Student: How does a binder grip a mostly helical surface where exposed greasy side chains sit among charged ones?

Tutor: It has to cover the nonpolar atoms while offering nearby charges suitable partners. Our target is an MPN domain-containing protein from an Actinomycetota bacterium. All structures and binding effects here are inferred by computation, not observed.

Student: The target sequence is MSQCMLTVATHSIEEMKQHALNGYPYESCGLLVGVRETGVVARFVPCTNVANSARVYTIDAKEHFRAEMAAEDDGYEVIGVMHSHTHSEAYPSPTDVAQAPDPGWHYVIVTLKREVPEVRSFLINSEAPEPAQIEEESISELI

The starting minibinder, 89 residues long, is SRRELRRRLNSLIDRLARLLRSSSGVTEEEREELERIKEDQDADAVLAFEAAYLRRNRDRAGSEEEKEDRRLYERTRRKIEELKRELDQ

Computed backbone of the complex, before any changes:
Amino acid sequence: MSQCMLTVATHSIEEMKQHALNGYPYESCGLLVGVRETGVVARFVPCTNVANSARVYTIDAKEHFRAEMAAEDDGYEVIGVMHSHTHSEAYPSPTDVAQAPDPGWHYVIVTLKREVPEVRSFLINSEAPEPAQIEEESISELI
Amino acid sequence: SRRELRRRLNSLIDRLARLLRSSSGVTEEEREELERIKEDQDADAVLAFEAAYLRRNRDRAGSEEEKEDRRLYERTRRKIEELKRELDQ
Repeated sequence: MSQCMLTVATHSIEEMKQHALNGYPYESCGLLVGVRETGVVARFVPCTNVANSARVYTIDAKEHFRAEMAAEDDGYEVIGVMHSHTHSEAYPSPTDVAQAPDPGWHYVIVTLKREVPEVRSFLINSEAPEPAQIEEESISELI
Repeated sequence: SRRELRRRLNSLIDRLARLLRSSSGVTEEEREELERIKEDQDADAVLAFEAAYLRRNRDRAGSEEEKEDRRLYERTRRKIEELKRELDQ
């Protein structure tokens, strides 16, 4: 049931790519802050992956709470999460689906599998029937 | 939905337990208690732990970071209490 679009400024896309590169060979993660109703991202908040893993991520709890509070103070909310895949495609793994806490969030994955980072965005509903748990959405890039 | 509210509450409990576990002055025994609270998804227990932590550290707020941490704890407590209230209705 989707028409799904994430609207993101070019500089935020570049920030996500750079954050992924800076964390290699571990997975990087961060938060998308913006307007839930429109899918417009106001900013990317790079976070610390406390799992220190190339295969899983866990966002630092203090950073998550601080980003959430700052978003609320600015009239926004956290509307999604970014993480990187170091060697696999930009597509949610079973672990990514299991860890998806909010079906209304946008799940951005940056893959470093190839020389140029690639960015894709998904909606995830872990409580939907398995064939319907993952839906890819378009990224509308604002210059 | 009530399932979404429960999931949001459990996520906050987990996040708060992780934050408290890494906080200054928390003992290894207390870290083990926080892991049990997280596994049990026990909102009342994590709130009780937070209250006790804030109480024993009431006079240590010297740095700007510590002052922000206290605001963070207070806002998080309110979010958990609000979700619990919504789930009870």

Its first and fourth helices face the target. We begin with T to G at position 76, which rests against target F65, and E to S at position 82, which has no steady contact.

Tutor: The pair is predicted to improve binding and becomes the parent, the design that further mutations build on. Binder G76 only grazes target F65 and M69, and S82 stays clear. The binder shifts, its R7 leaving target E127 for the area around R36. A smaller side chain may allow this reseating, but neither mutation is tested alone.

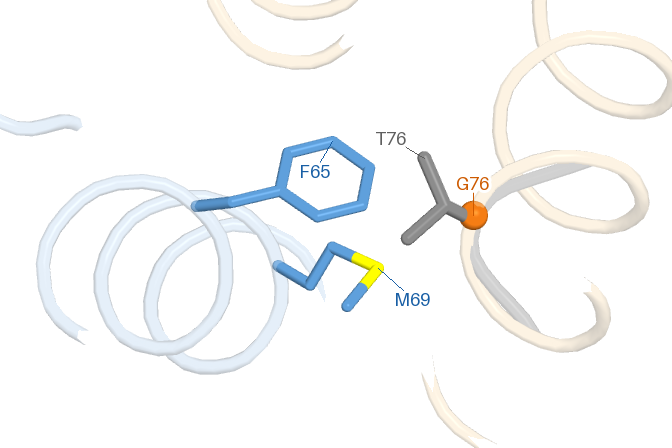
T to G at position 76 near target F65 and M69, with the old binder overlaid on the new pose; old side chains are gray, new ones orange and target residues blue. Throughout, dashed lines are the polar contacts of just the one model drawn; a bond that most other predictions lack is treated as absent in the text.

Student: Next come S to D at position 11 and R to E at 75. The serine hydrogen-bonds to target E68; the arginine lies against M69 and pairs with D73.

Tutor: Predicted binding is weaker. Binder D11 sits near target E68 and E77, and E75 near D73, so repulsion probably replaces attraction at both positions.

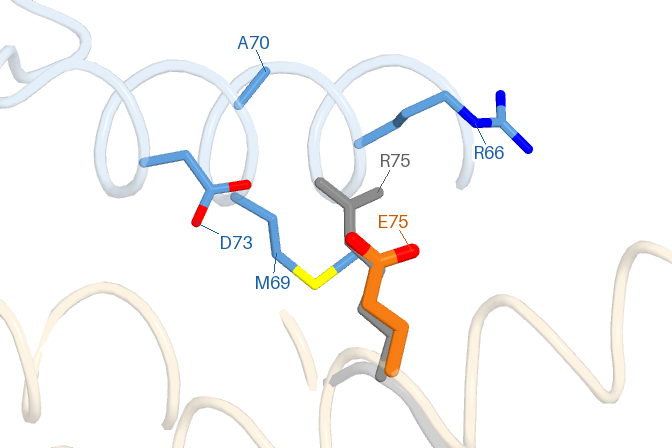
R to E at position 75, with target R66, M69, A70 and D73.

Student: What about R to D at position 8, which touches target E77 and forms a salt bridge with E72, plus L to V at 19, which contacts A61, K62 and F65?

Tutor: They are predicted to weaken binding greatly. Binder D8 loses steady contact, plausibly because an acid suits those glutamates poorly. V19 keeps the same neighbors, though it may cover them less fully.

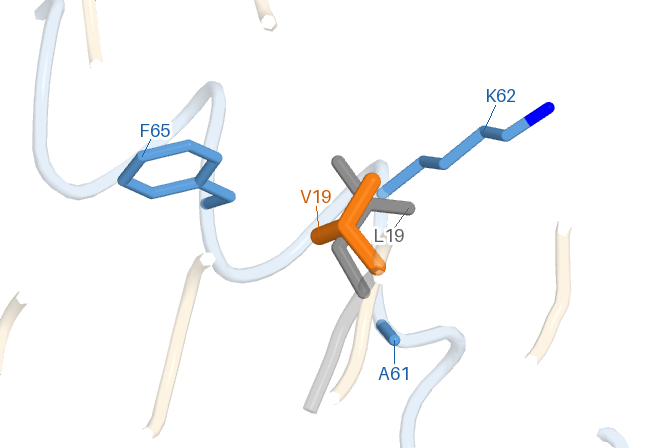
L to V at position 19, with target A61, K62 and F65.

Student: And D to E at position 69, paired with target K62, alongside K to E at 79, which touches E72 and pairs with D73?

Tutor: That underperforms in silico. Binder E69 still touches target K62, while E79 merely brushes M69. Both salt bridges disappear, a likely cost.

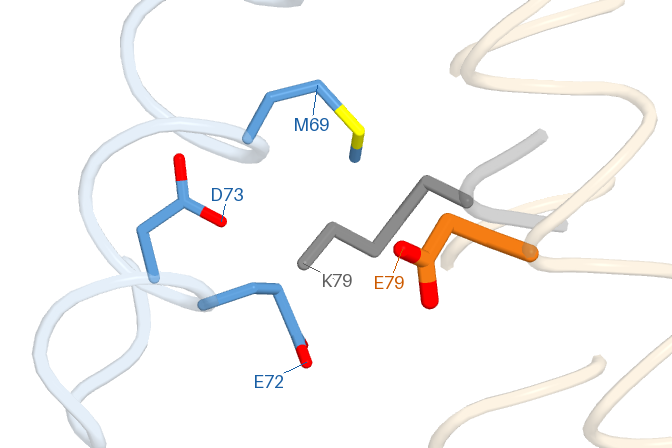
K to E at position 79, with target M69, E72 and D73.

Student: Now E to D at position 4, near the like charge of target E37, and R to E at 18, which skims A61.

Tutor: These are predicted to boost binding, and both join the parent. The contacts stay essentially the same, so they don't explain the gain.

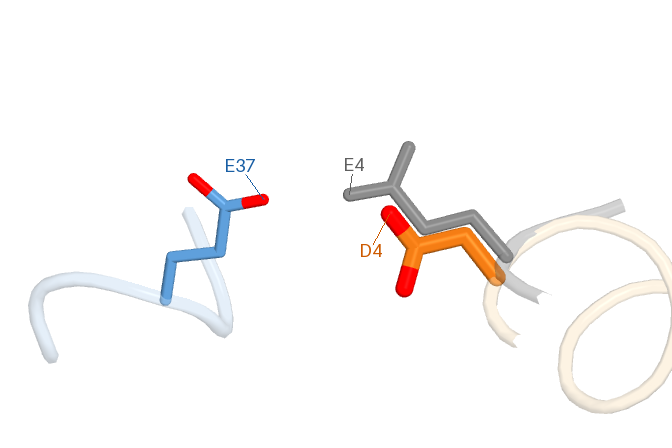
E to D at position 4, with target E37.

Student: Take D to R at position 4, still beside target E37, with R to K at 75, which meets M69 and D73.

Tutor: Predicted binding is much weaker. Yet binder R4 gains a salt bridge to target E77, and K75 keeps both partners. The contacts offer no clear reason.

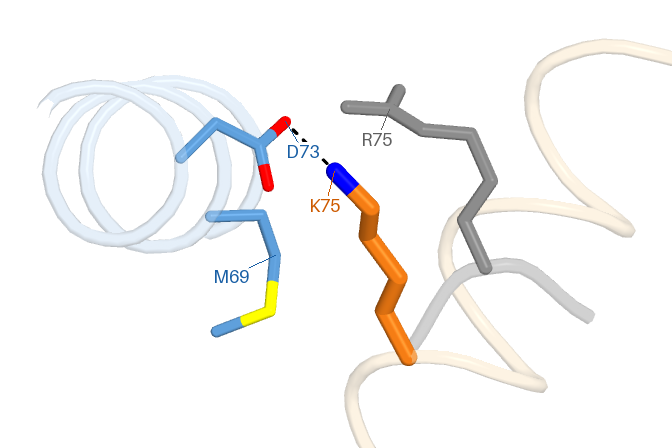
R to K at position 75, with target M69 and D73.

Student: Suppose D to R at position 4 comes instead with S to D at 22, which hardly touches target A61?

Tutor: This is predicted to impair binding severely. Binder R4 hydrogen-bonds to the backbone of target G75, and D22 remains marginal. Binder R15 loses its hydrogen bond to target H64, which may contribute.

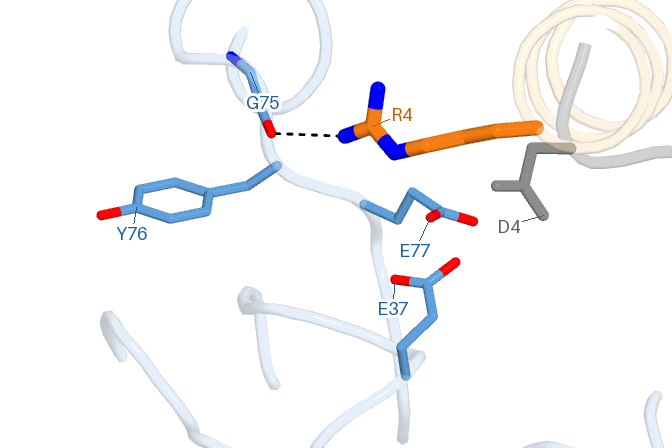
D to R at position 4, with target E37, G75, Y76 and E77.

Student: And D to R at position 4 with L to Y at 72, whose leucine lies against target F65, R66 and M69?

Tutor: It underperforms badly in silico. Binder Y72 adds target K62 and a hydrogen bond to R66, but the pose moves. Binder R4 lands near positive target R36, and R7 loses target E77. Arginine at 4 is a suspect across these trials, though never isolated.

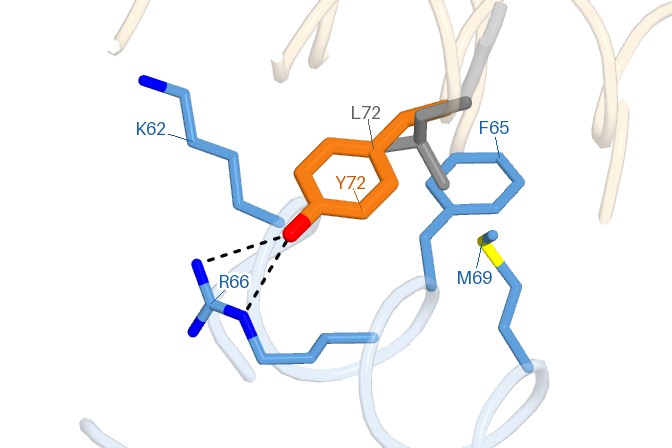
L to Y at position 72, with target K62, F65, R66 and M69, the old binder overlaid on the new pose.

Student: Consider R to E at position 15 and E to A at 65. The arginine hydrogen-bonds to target H64 and touches F65 and E68; the glutamate pairs with K62.

Tutor: Predicted binding is far weaker. Binder E15 keeps those contacts but brings negative charge beside target E68, while A65 offers K62 nothing. Both changes look electrostatically costly.

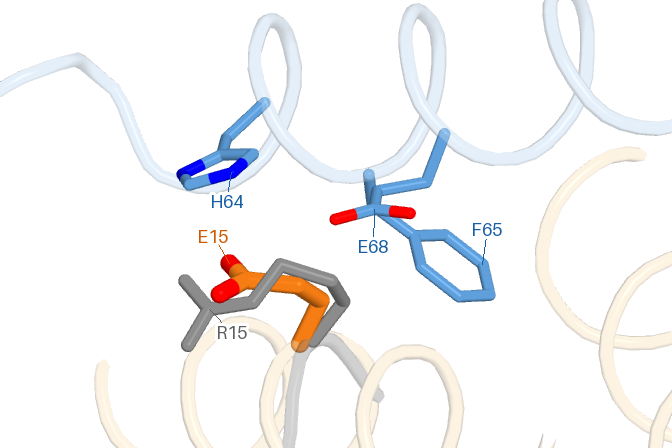
R to E at position 15, with target H64, F65 and E68.

Student: How about L to I at position 16, against target F65, and D to P at 69, paired with K62?

Tutor: They are predicted to diminish binding sharply. Binder I16 still reaches target F65, but K62 loses its salt bridges to binder positions 65 and 69. Proline lacks a backbone hydrogen-bond donor and may also distort the helix.

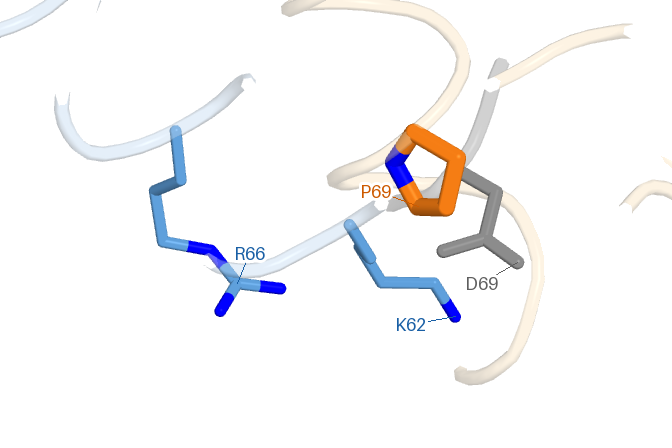
D to P at position 69, with target K62 and R66.

Student: What of S to P at position 24, in a loop, and L to A at 47, in the third helix? Neither steadily touches the target.

Tutor: Predicted binding is weaker. Neither replacement makes steady contact, but binder R15 loses its hydrogen bond to target H64, and K79 leaves target E72. The effect may travel through the binder's fold.

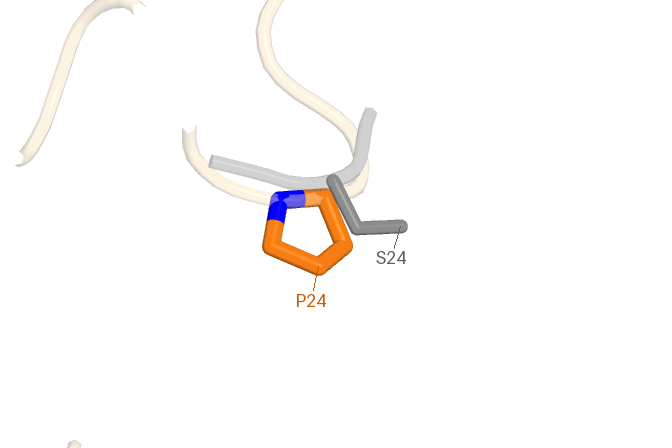
S to P at position 24, with no target residue close enough to draw.

Student: Then R to H at position 8, which meets target E72 and E77, and L to V at 12, which lies against E68?

Tutor: The design greatly underperforms in silico. The pose shifts, with binder H8 grazing target E68 and V12 moving onto F65. Shorter and mostly neutral, histidine probably cannot replace arginine's salt bridge.

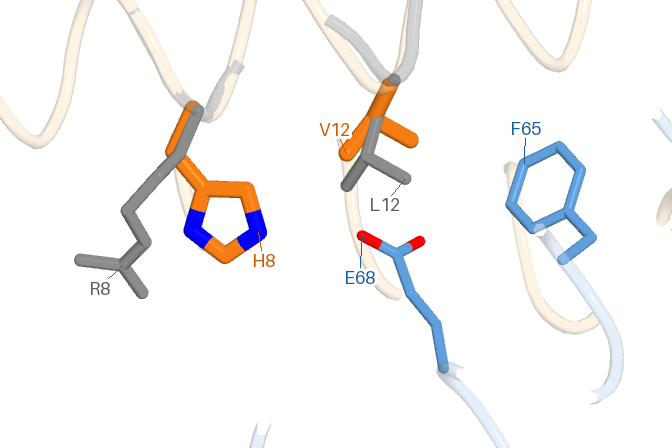
L to V at position 12 and R to H at 8, with target F65 and E68, the old binder overlaid on the new pose.

Student: Try R to A at position 7, which touches target R36 and pairs with E77, plus E to Q at 18, which skims A61.

Tutor: That is predicted to weaken binding considerably. In a shifted pose, binder A7 meets target P103, Q18 settles against A61, and binder R8 loses target E72. Arginine at 7 may help hold the helix in register.

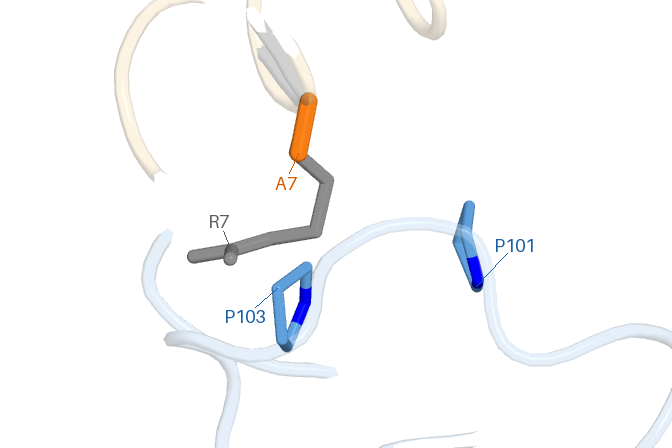
R to A at position 7, with target P101 and P103, the old binder overlaid on the new pose.

Student: What follows from L to F at position 12, beside target E68, with L to Y at 72, over F65, R66 and M69?

Tutor: They are predicted to impair binding. Binder F12 adds target M69, while Y72 leaves it, reaches K62 and hydrogen-bonds to R66. Binder L16 loses target F65, suggesting that the rings crowd out existing packing.

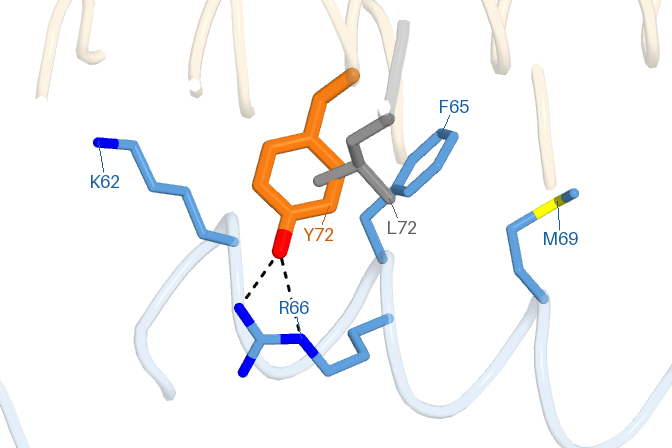
L to Y at position 72, with target K62, F65, R66 and M69.

Student: And L to Y at position 72 with S to H at 11, the hydrogen-bond partner of target E68?

Tutor: Predicted binding is much weaker. Binder H11 bonds to target D102 instead, Y72 gives up M69, and binder R8 no longer lies against target E72 and E77. The extra bulk may unsettle the fit.

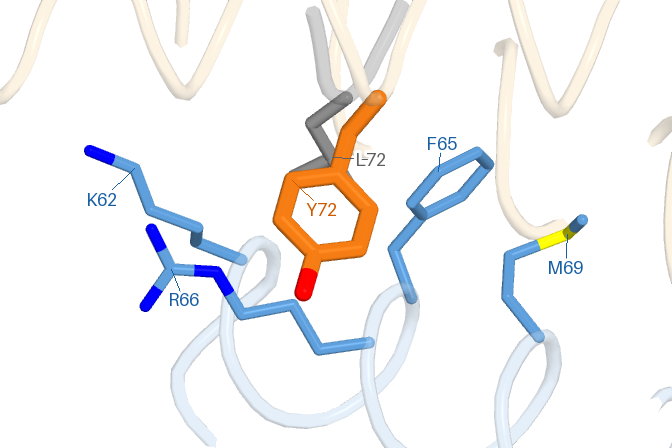
L to Y at position 72, with target K62, F65, R66 and M69.

Student: Consider L to V at position 16, on target F65, and E to S at 65, paired with K62.

Tutor: These are predicted to diminish binding strongly. Binder V16 retains target F65, and S65 hydrogen-bonds to K62. A neutral hydroxyl may be a poor substitute for a charge, and valine, like isoleucine, favors helices less than leucine does.

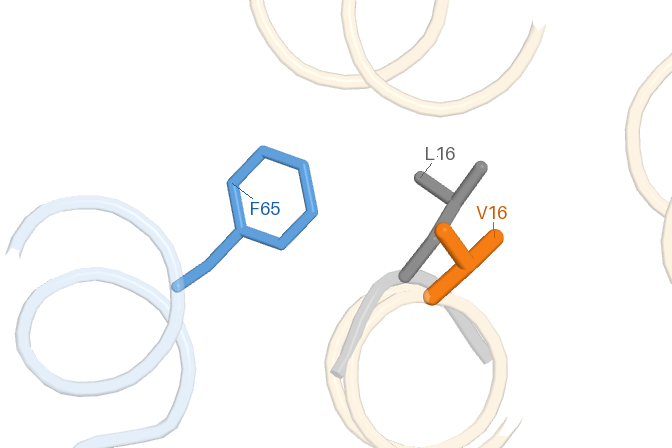
L to V at position 16, with target F65.

Student: What about R to Y at position 7, by target R36 and E77, and R to F at 15, by H64, F65 and E68?

Tutor: The pair underperforms by a wide margin in silico. The binder moves, placing its Y7 on target P101 and F15 on A61, K62 and F65. The rings find packing but apparently cannot replace the arginines' polar contacts.

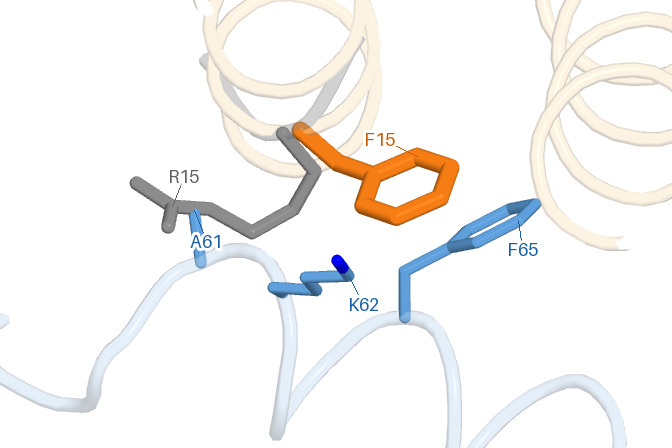
R to F at position 15, with target A61, K62 and F65, the old binder overlaid on the new pose.

Student: Now S to G at position 11, bonded to target E68, and L to R at 72, covering F65, R66 and M69.

Tutor: Predicted binding is far weaker. Binder G11 has no hydroxyl to offer, while R72 leaves target M69 and brings positive charge near R66. Either could be responsible.

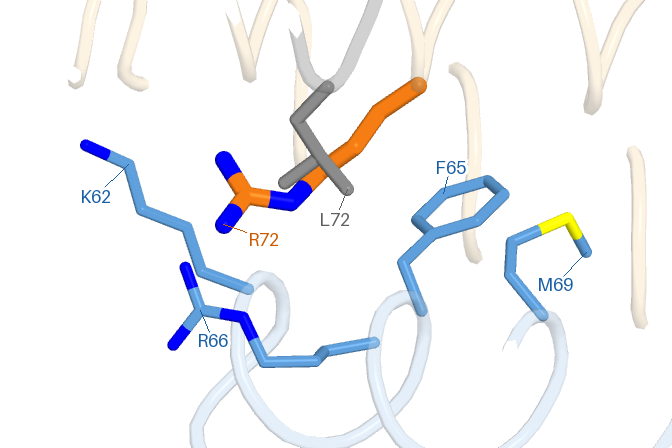
L to R at position 72, with target K62, F65, R66 and M69.

Student: And R to K at position 8, against target E72 and E77, with L to H at 19, against A61, K62 and F65?

Tutor: They are predicted to impair binding heavily. Binder K8 only brushes the target glutamates, suggesting that arginine's reach and shape matter as well as its charge. The more polar H19 also loses target A61.

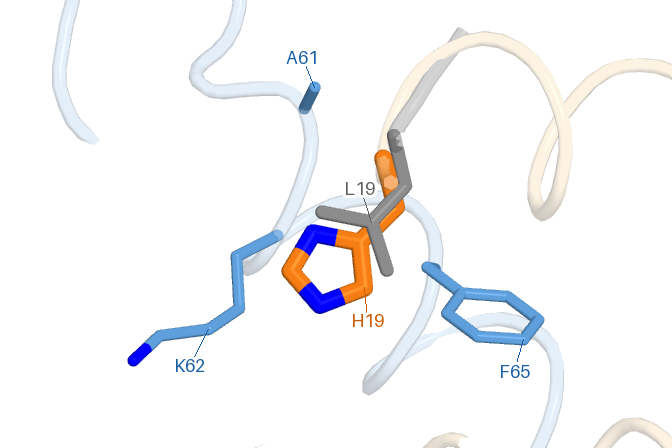
L to H at position 19, with target A61, K62 and F65.

Student: Which design comes out best overall?

Tutor: The parent carrying D4, E18, G76 and S82. Its predicted binding is much stronger than the starting design's, and its modelled interface is confident.

Its sequence is SRRDLRRRLNSLIDRLAELLRSSSGVTEEEREELERIKEDQDADAVLAFEAAYLRRNRDRAGSEEEKEDRRLYERGRRKIESLKRELDQ

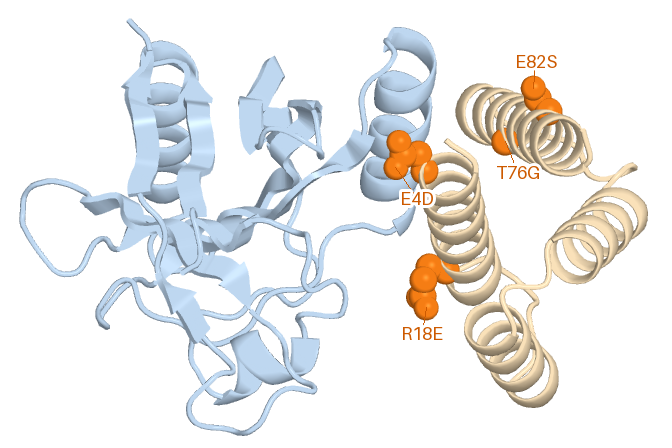
The whole final complex, with the target pale blue, the binder pale orange and side chains that differ from the start as orange spheres.

Student: So what does this target want from a binder?

Tutor: The predictions favor leucines at binder positions 16, 19 and 72 around target F65, with another at 12 against E68. Along the target's acidic edge, they favor binder R7 for E77, R8 for E72, and R75 and K79 for D73. Binder S11 hydrogen-bonds to target E68, and R15 to H64, while acids at binder 65 and 69 pair with target K62.

They disfavor reversing those charges, swapping the leucines for rings or beta-branched side chains, arginine at binder position 4 or 72, and proline in the contact helix. Because the mutations come in pairs, each single-position preference remains an inference.